# Mutations in a nanobody directed at a Microvirga DUF937 protein

The target was a DUF937 domain-containing protein from Microvirga, possibly represented by a single domain, with the sequence: MYGPSASSIDPSSPIAVAVGALLTSRGGKEHGEGLRQLLDRFIHCGHGAIAQSWVGLGDNQPVTPNHLEEALGPATIYALARQSGLPSQELLTELSRHLPGIVDKLTPLGQVPDAHKTHQPPEP

The binder, a 115-residue nanobody, started from the sequence: QVQLVESGGALVQPGGSLRLSCAASGFTFRDEKVRWYRQAPGKEREWVAGMSGFGIITSYEDSVKGRFTISRDDARNTVYLQMNSLKPEDTAVYYCNVRLFSPYWGQGTQVTVSS

The site centred on two stretches of helix and loop in the target, Trp54 to Asp59 and Asp104 to Leu109. Between them they offered exposed backbone, charged side chains and the nonpolar Leu57, Pro108 and Leu109. Numbering is sequential along each chain and follows no antibody scheme. All structures and binding effects described here came from computation rather than experiment.

Round 1. Gly50→Pro and Ser59→Gly altered CDR2, where Gly50 grazed target Leu57 and Ser59 rested against it. When assessed, the variant was predicted to fall far short of the starting design, which remained the running best. No reliable binding pose emerged. Proline may have distorted the strand, although the loss of the serine contact could also have mattered.

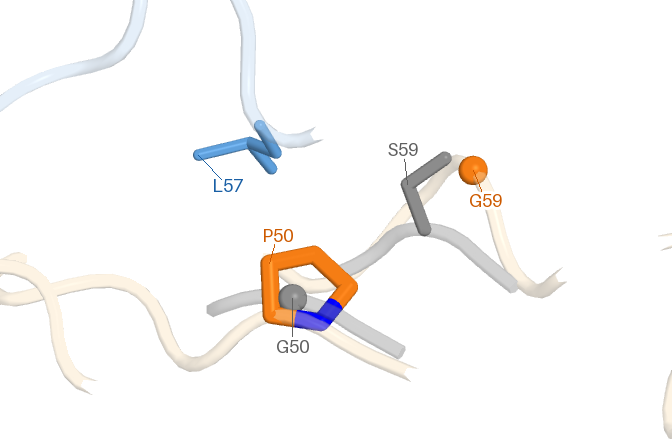
Gly50→Pro and Ser59→Gly are overlaid on the earlier pose near target Leu57, with old side chains gray, new ones orange and target residues blue. Only one of the repeated predictions is pictured each time, with dashes for its possible hydrogen bonds; the description keeps to bonds found in a majority of the models.

Round 2. Gly50→Asp and Gly53→Gln replaced the glycine beside target Leu57 and another whose backbone hydrogen-bonded to that of target Pro108. The pair left the nanobody a much weaker predicted binder. It could not be placed with confidence, perhaps because one or both positions lacked room for a sizeable polar group.

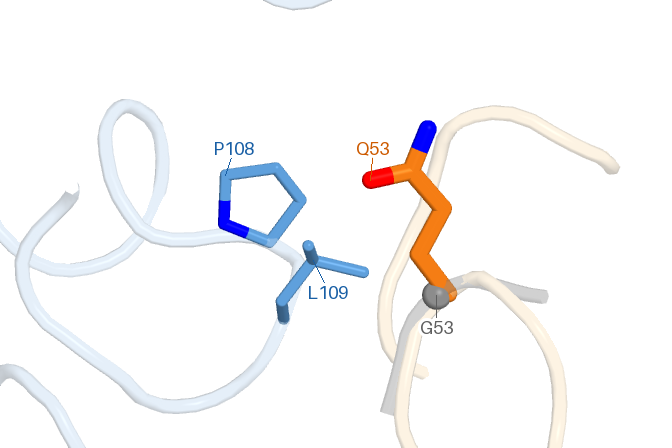
Gly53→Gln is overlaid on the earlier pose near target Pro108 and Leu109.

Round 3. Asp31→Leu changed a CDR1 residue that brushed target Pro108, and Arg99→Lys changed a CDR3 residue that lay against target Asp104 in a salt bridge. Their effect was to lower predicted affinity. Leu31 stayed peripheral, while Lys99 only skimmed target Asp59, Asn60, Asp104 and Lys105. Positive charge alone apparently did not preserve close contact with Asp104.

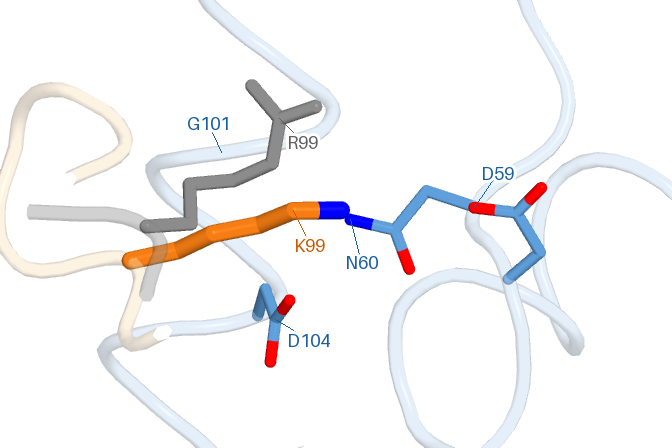
Arg99→Lys is shown with target Asp59, Asn60, Gly101 and Asp104.

Round 4. Lys33→Arg, Ile56→Val and Arg99→Tyr were combined. Lys33, in CDR1, had hydrogen-bonded to the target backbone at Trp54, Val55, Gly56, Asp104 and Thr107 and, like Arg99, formed a salt bridge with Asp104. Ile56 had grazed target Leu109. In the predictions, this binder greatly underperformed the running best. It had no dependable pose, plausibly because arginine's broad head fitted poorly where lysine's compact amine had linked both target stretches, though no mutation was isolated.

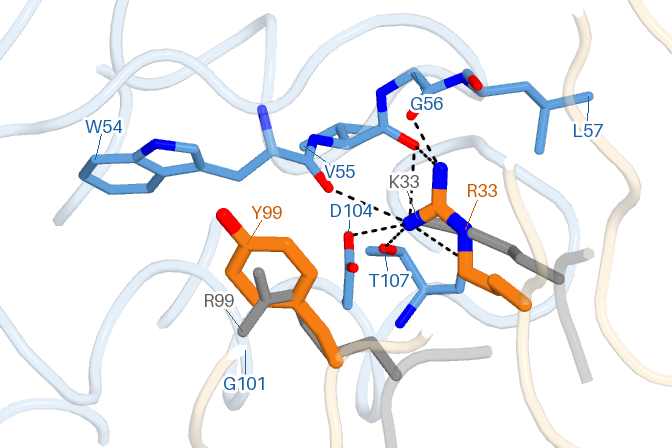
Lys33→Arg and Arg99→Tyr are shown with target Trp54 to Leu57, Gly101, Asp104 and Thr107.

Round 5. Ser52→Ala and Ile57→Arg changed CDR2 residues that rested on target Leu109 and Leu57, respectively. They made the nanobody a stronger predicted binder and were carried forward. Ala52 contacted both leucines, and Arg57 hydrogen-bonded to target Gln111. A methyl group probably suited the nonpolar gap better than a hydroxyl, while arginine reached a polar partner. Either could have supplied the gain.

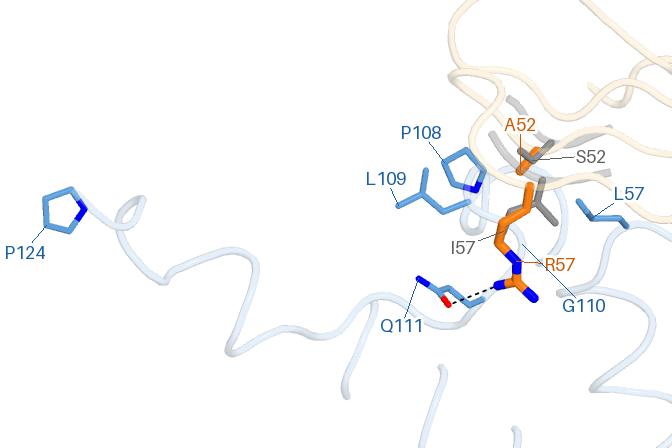
Ser52→Ala and Ile57→Arg are shown with target Leu57 and Pro108 to Gln111.

Round 6. Gly53→Ala and Phe101→Asp came next. Gly53 had bonded to the backbone of target Pro108, and Phe101, in CDR3, had leaned on target Ile102 and Lys105. Together the mutations raised computed affinity, and both entered the running best. Ala53 kept the backbone bond and added packing against Pro108, Asp101 hydrogen-bonded to target Ser8, and Arg99 gained contact with target Gly101. Closer packing, the new polar bond or both may have helped.

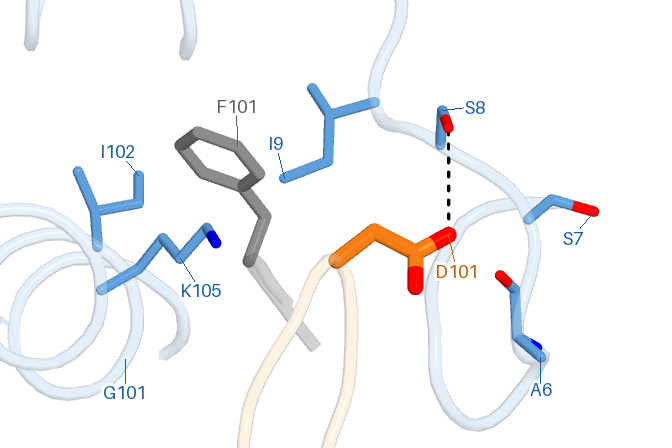
Phe101→Asp is shown with target Ser8, Gly101, Ile102 and Lys105.

Round 7. Glu32→Asp, Lys33→Arg and Ser59→Glu affected, in turn, a salt bridge to target Lys105, the hydrogen-bond network spanning both target stretches, and a contact with target Leu57. On assessment, predicted binding was far poorer than for the running best. The pose shifted, Asp32 made no lasting contact and Arg99 lost its salt bridge, although Glu59 still met Leu57. Arg33 paired with target Asp104 but lost the backbone bonds to Trp54 and Asp104. Side-chain length and shape thus seemed to matter even with charge conserved.

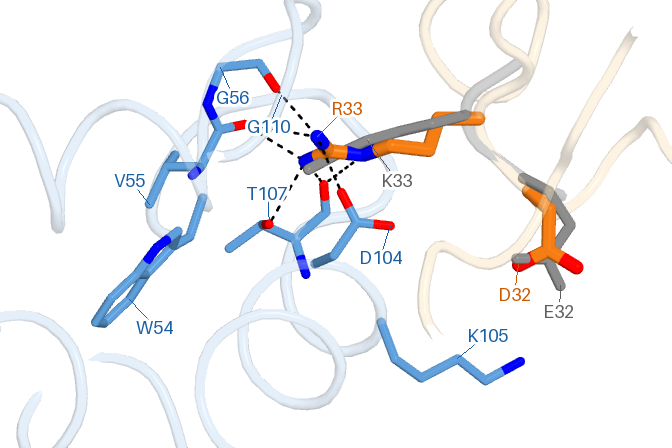
Lys33→Arg and Glu32→Asp are shown with target Trp54 to Gly56, Asp104, Lys105 and Thr107.

Round 8. Ala53→Pro, Arg57→Ile and Asp101→Leu were introduced. Ala53 had engaged target Pro108 and Asp101 target Ser8, while Arg57 by now only skimmed target Leu57 and Leu109 to Gln111. The mutations left a much weaker binder in the model. No trustworthy pose was obtained. Proline lacks a backbone amide hydrogen and restricts loop shape, so disruption of the bond to Pro108 was one possible cause.

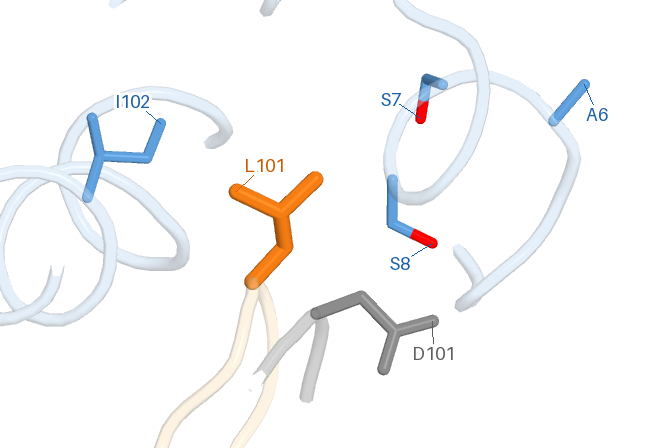
Asp101→Leu is shown with target Ala6, Ser7, Ser8 and Ile102.

Round 9. Gly50→Asp, beside target Leu57, was paired with Phe54→Tyr, at a CDR2 ring that lay on target Leu109. The result was a sharp drop in expected affinity. The binding pose was unresolved, as in every variant that replaced Gly50. This suggested little room for a side chain there, although that position was never mutated alone.

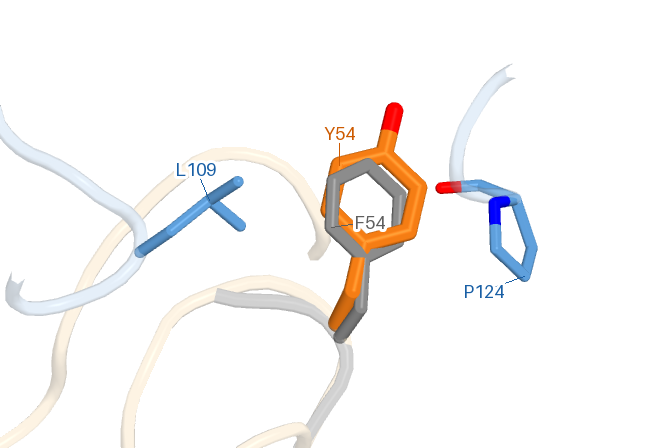
Phe54→Tyr is overlaid on the earlier pose near target Leu109 and Pro124.

Round 10. Ala52→Gly, Arg57→Phe and Leu100→Phe changed the residue between target Leu57 and Leu109, one lightly touching that same region, and a CDR3 residue grazing target Lys105. The variant was predicted to perform far below the running best. Phe57 settled against target Leu109 and Gln111, and Phe100 against target Asn60, Gln61 and Pro100. However, Gly52 scarcely reached the leucines, and binder Ile56 and Arg99 lost packing. The new aromatic contacts apparently did not offset these losses.

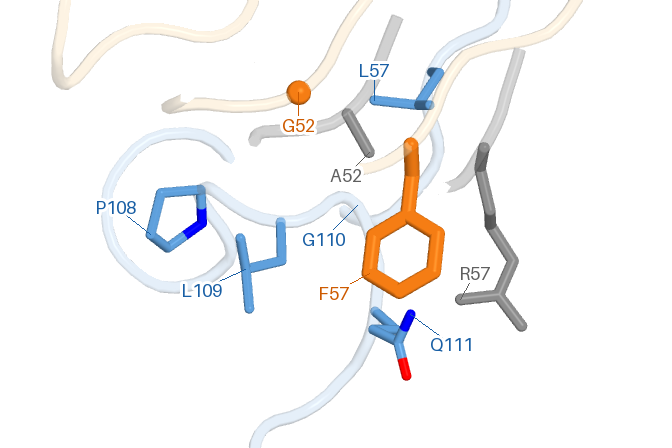
Arg57→Phe and Ala52→Gly are shown with target Leu57 and Pro108 to Gln111.

Round 11. Asp31→Asn and Ser102→Arg altered a residue at the edge of target Pro108 and a CDR3 residue with no stable partner. They left an about equally good predicted binder and were not retained. Asn31 still brushed Pro108 and Arg102 found no partner, consistent with both lying outside the core interface.

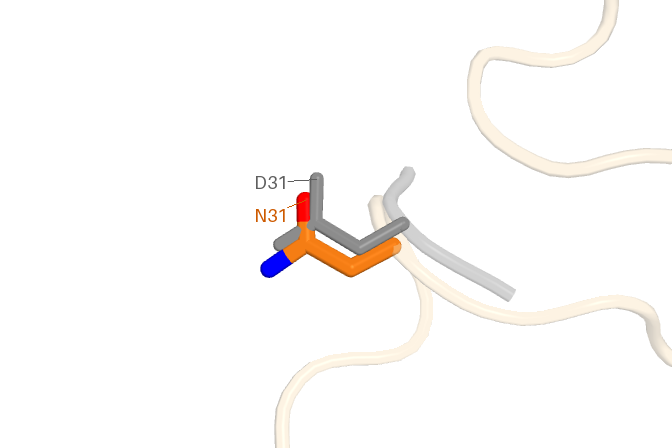
Asp31→Asn is shown, with no target residue near enough to be drawn.

Round 12. Ala52→Leu enlarged the residue between target Leu57 and Leu109, and Asp101→Thr replaced the hydrogen-bond partner of target Ser8. This combination greatly lowered modelled affinity. Leu52 touched both leucines and also target Gly110, whereas Thr101 only grazed target Ser7 and Ser8. Crowding at position 52, the lost hydrogen bond or both may have been responsible.

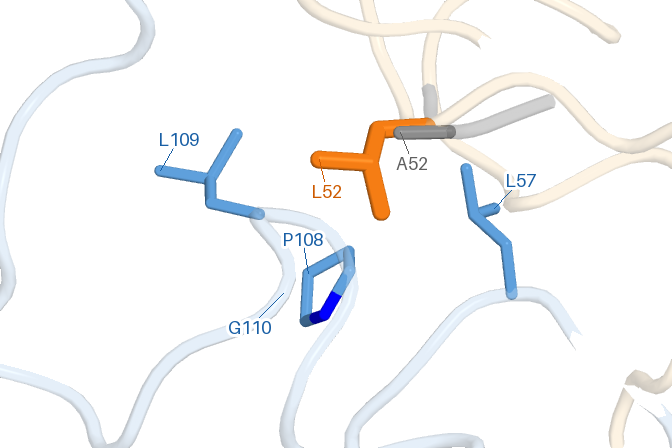
Ala52→Leu is shown with target Leu57, Pro108, Leu109 and Gly110.

Round 13. Arg35→Glu was combined with Ser59→Gly. Arg35, in CDR1, had bonded to the backbone of target Gly56, Leu57 and Gly58 and formed a salt bridge with target Asp104, while Ser59 lay against Leu57. Once assessed, the binder trailed the running best by a wide predicted margin. It adopted no convincing pose. Glutamate could not have donated the same hydrogen bonds and was probably repelled by Asp104, though Gly59 may have contributed.

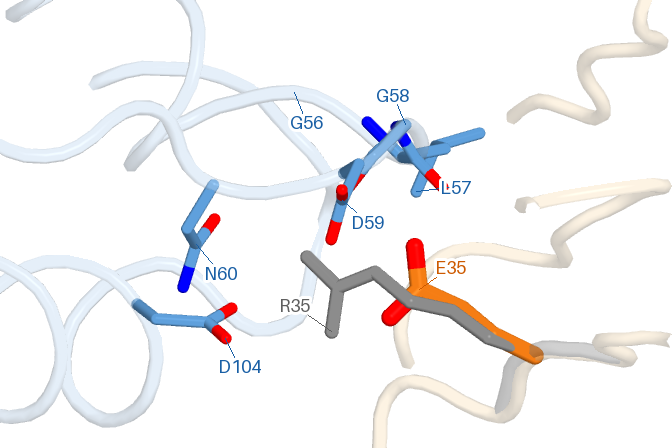
Arg35→Glu is overlaid on the earlier pose near target Gly56 to Asn60 and Asp104.

Round 14. Arg99→Tyr and Tyr104→His changed CDR3. Arg99 had contacted target Gly101 and formed a salt bridge with target Asp104, whereas binder Tyr104 had no persistent contact. The mutations left the nanobody a weaker predicted binder. Tyr99 lay against both target residues without the salt bridge, Lys33 gained packing on Asp104, and His104 stayed unengaged. A rigid ring may have suited this polar spot less well than a flexible chain.

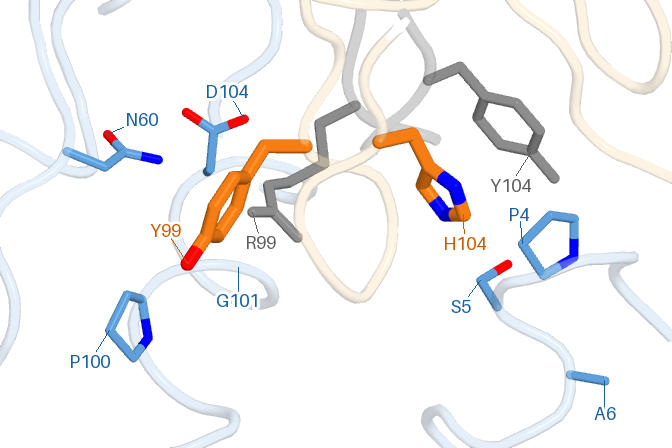
Arg99→Tyr and Tyr104→His are shown with target Ser5, Asn60, Pro100, Gly101 and Asp104.

Round 15. Ala53→Gly, Arg57→Leu and Arg99→Phe replaced residues that met target Pro108, skimmed the region around target Leu109, and engaged target Gly101 and Asp104, respectively. Their joint effect was a large fall in computed affinity. Gly53 kept its backbone bond but lost the packing, binder Leu57 made only glancing contacts, and Phe99 retained Gly101 but not Asp104. Binder Ile56 also lost its packing on Leu109. These losses probably outweighed the contacts gained by binder Lys33 and Trp47.

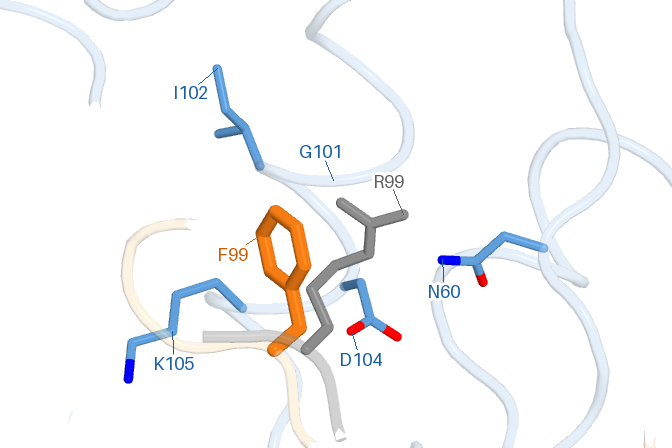
Arg99→Phe is shown with target Asn60, Gly101, Ile102, Asp104 and Lys105.

Round 16. Phe54→Gly, Arg99→Gln and Ser102→Arg replaced the ring on target Leu109, a salt-bridge partner of target Asp104, and an unengaged serine. The binder was predicted to outperform the running best, and all three mutations were kept. Gln99 lay against target Gly101 and Asp104, Gly54 and Arg102 had no stable partners, and Ile56 lost its packing on Leu109. The contacts did not explain the gain, but they suggested that a flexible, neutral amide could serve at position 99 without a salt bridge.

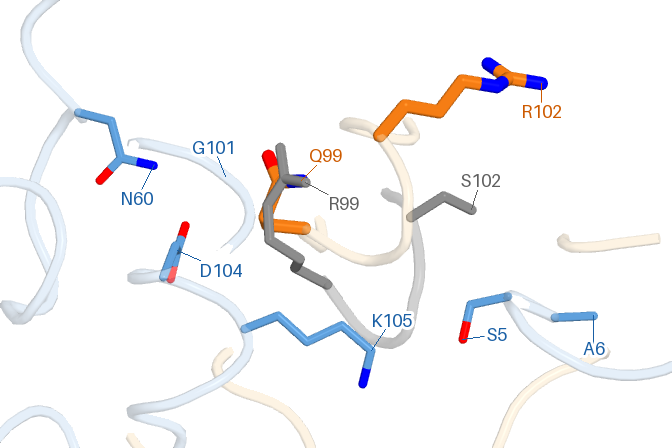
Arg99→Gln and Ser102→Arg are shown with target Ser5, Ala6, Asn60, Gly101, Asp104 and Lys105.

Round 17. Phe29→Leu changed a CDR1 residue with no lasting target contact, and Gln99→Tyr changed the residue resting on target Gly101 and Asp104. The pair left a far weaker predicted binder. Tyr99 kept the same partners and Leu29 gained none, so the contacts offered no explanation. The ring may again have fitted poorly, or Phe29 may have supported CDR1 from within.

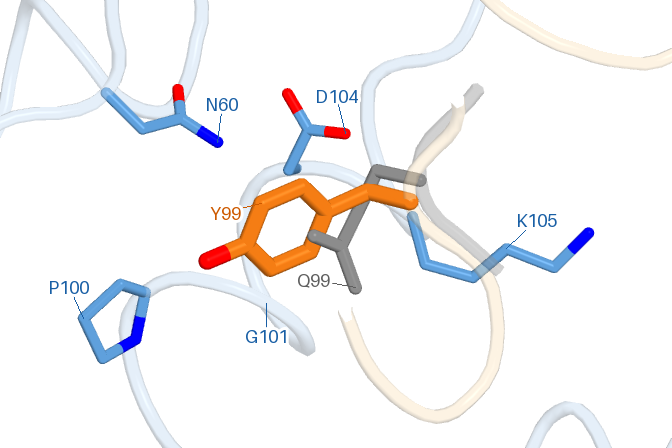
Gln99→Tyr is shown with target Asn60, Pro100, Gly101, Asp104 and Lys105.

The best design overall came from round 16 and was predicted to bind far better than the starting nanobody. It carried Ser52→Ala, Gly53→Ala, Phe54→Gly, Ile57→Arg, Arg99→Gln, Phe101→Asp and Ser102→Arg, giving the sequence: QVQLVESGGALVQPGGSLRLSCAASGFTFRDEKVRWYRQAPGKEREWVAGMAAGGIRTSYEDSVKGRFTISRDDARNTVYLQMNSLKPEDTAVYYCNVQLDRPYWGQGTQVTVSS

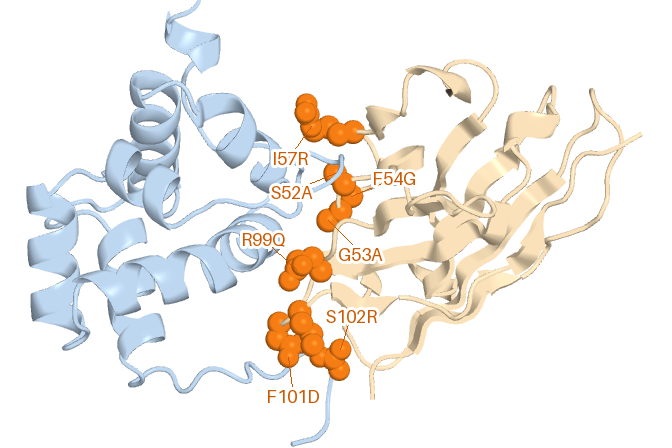
The final complex is shown with the target pale blue, the binder pale orange and side chains that differ from the start as orange spheres.

Against this target, the predictions favored a binder anchored by Lys33 and Arg35, which both bonded to exposed target backbone and paired with target Asp104. Around them, binder Glu32 paired with target Lys105, and the framework aromatics Tyr37 and Trp47 covered target Leu57 to Asp59. In CDR2, small residues were preferred: glycine at 50, serine at 59, and alanine at 52 and 53 against target Leu57, Pro108 and Leu109. Binder Arg57 added hydrogen bonds to target Gln111 and the Leu109 backbone, although these varied between models. In CDR3, the preference was for glutamine or arginine at 99, against target Gly101 and Asp104, and for aspartate at 101, although its bond to target Ser8 did not persist in the final complex.

Because mutations always came in groups, these individual preferences remained inferences. With that caveat, the predictions favored avoiding arginine at binder position 33, an acid at 35, any replacement of Gly50, residues larger than the small ones at 52 and 53, and an aromatic ring at 99.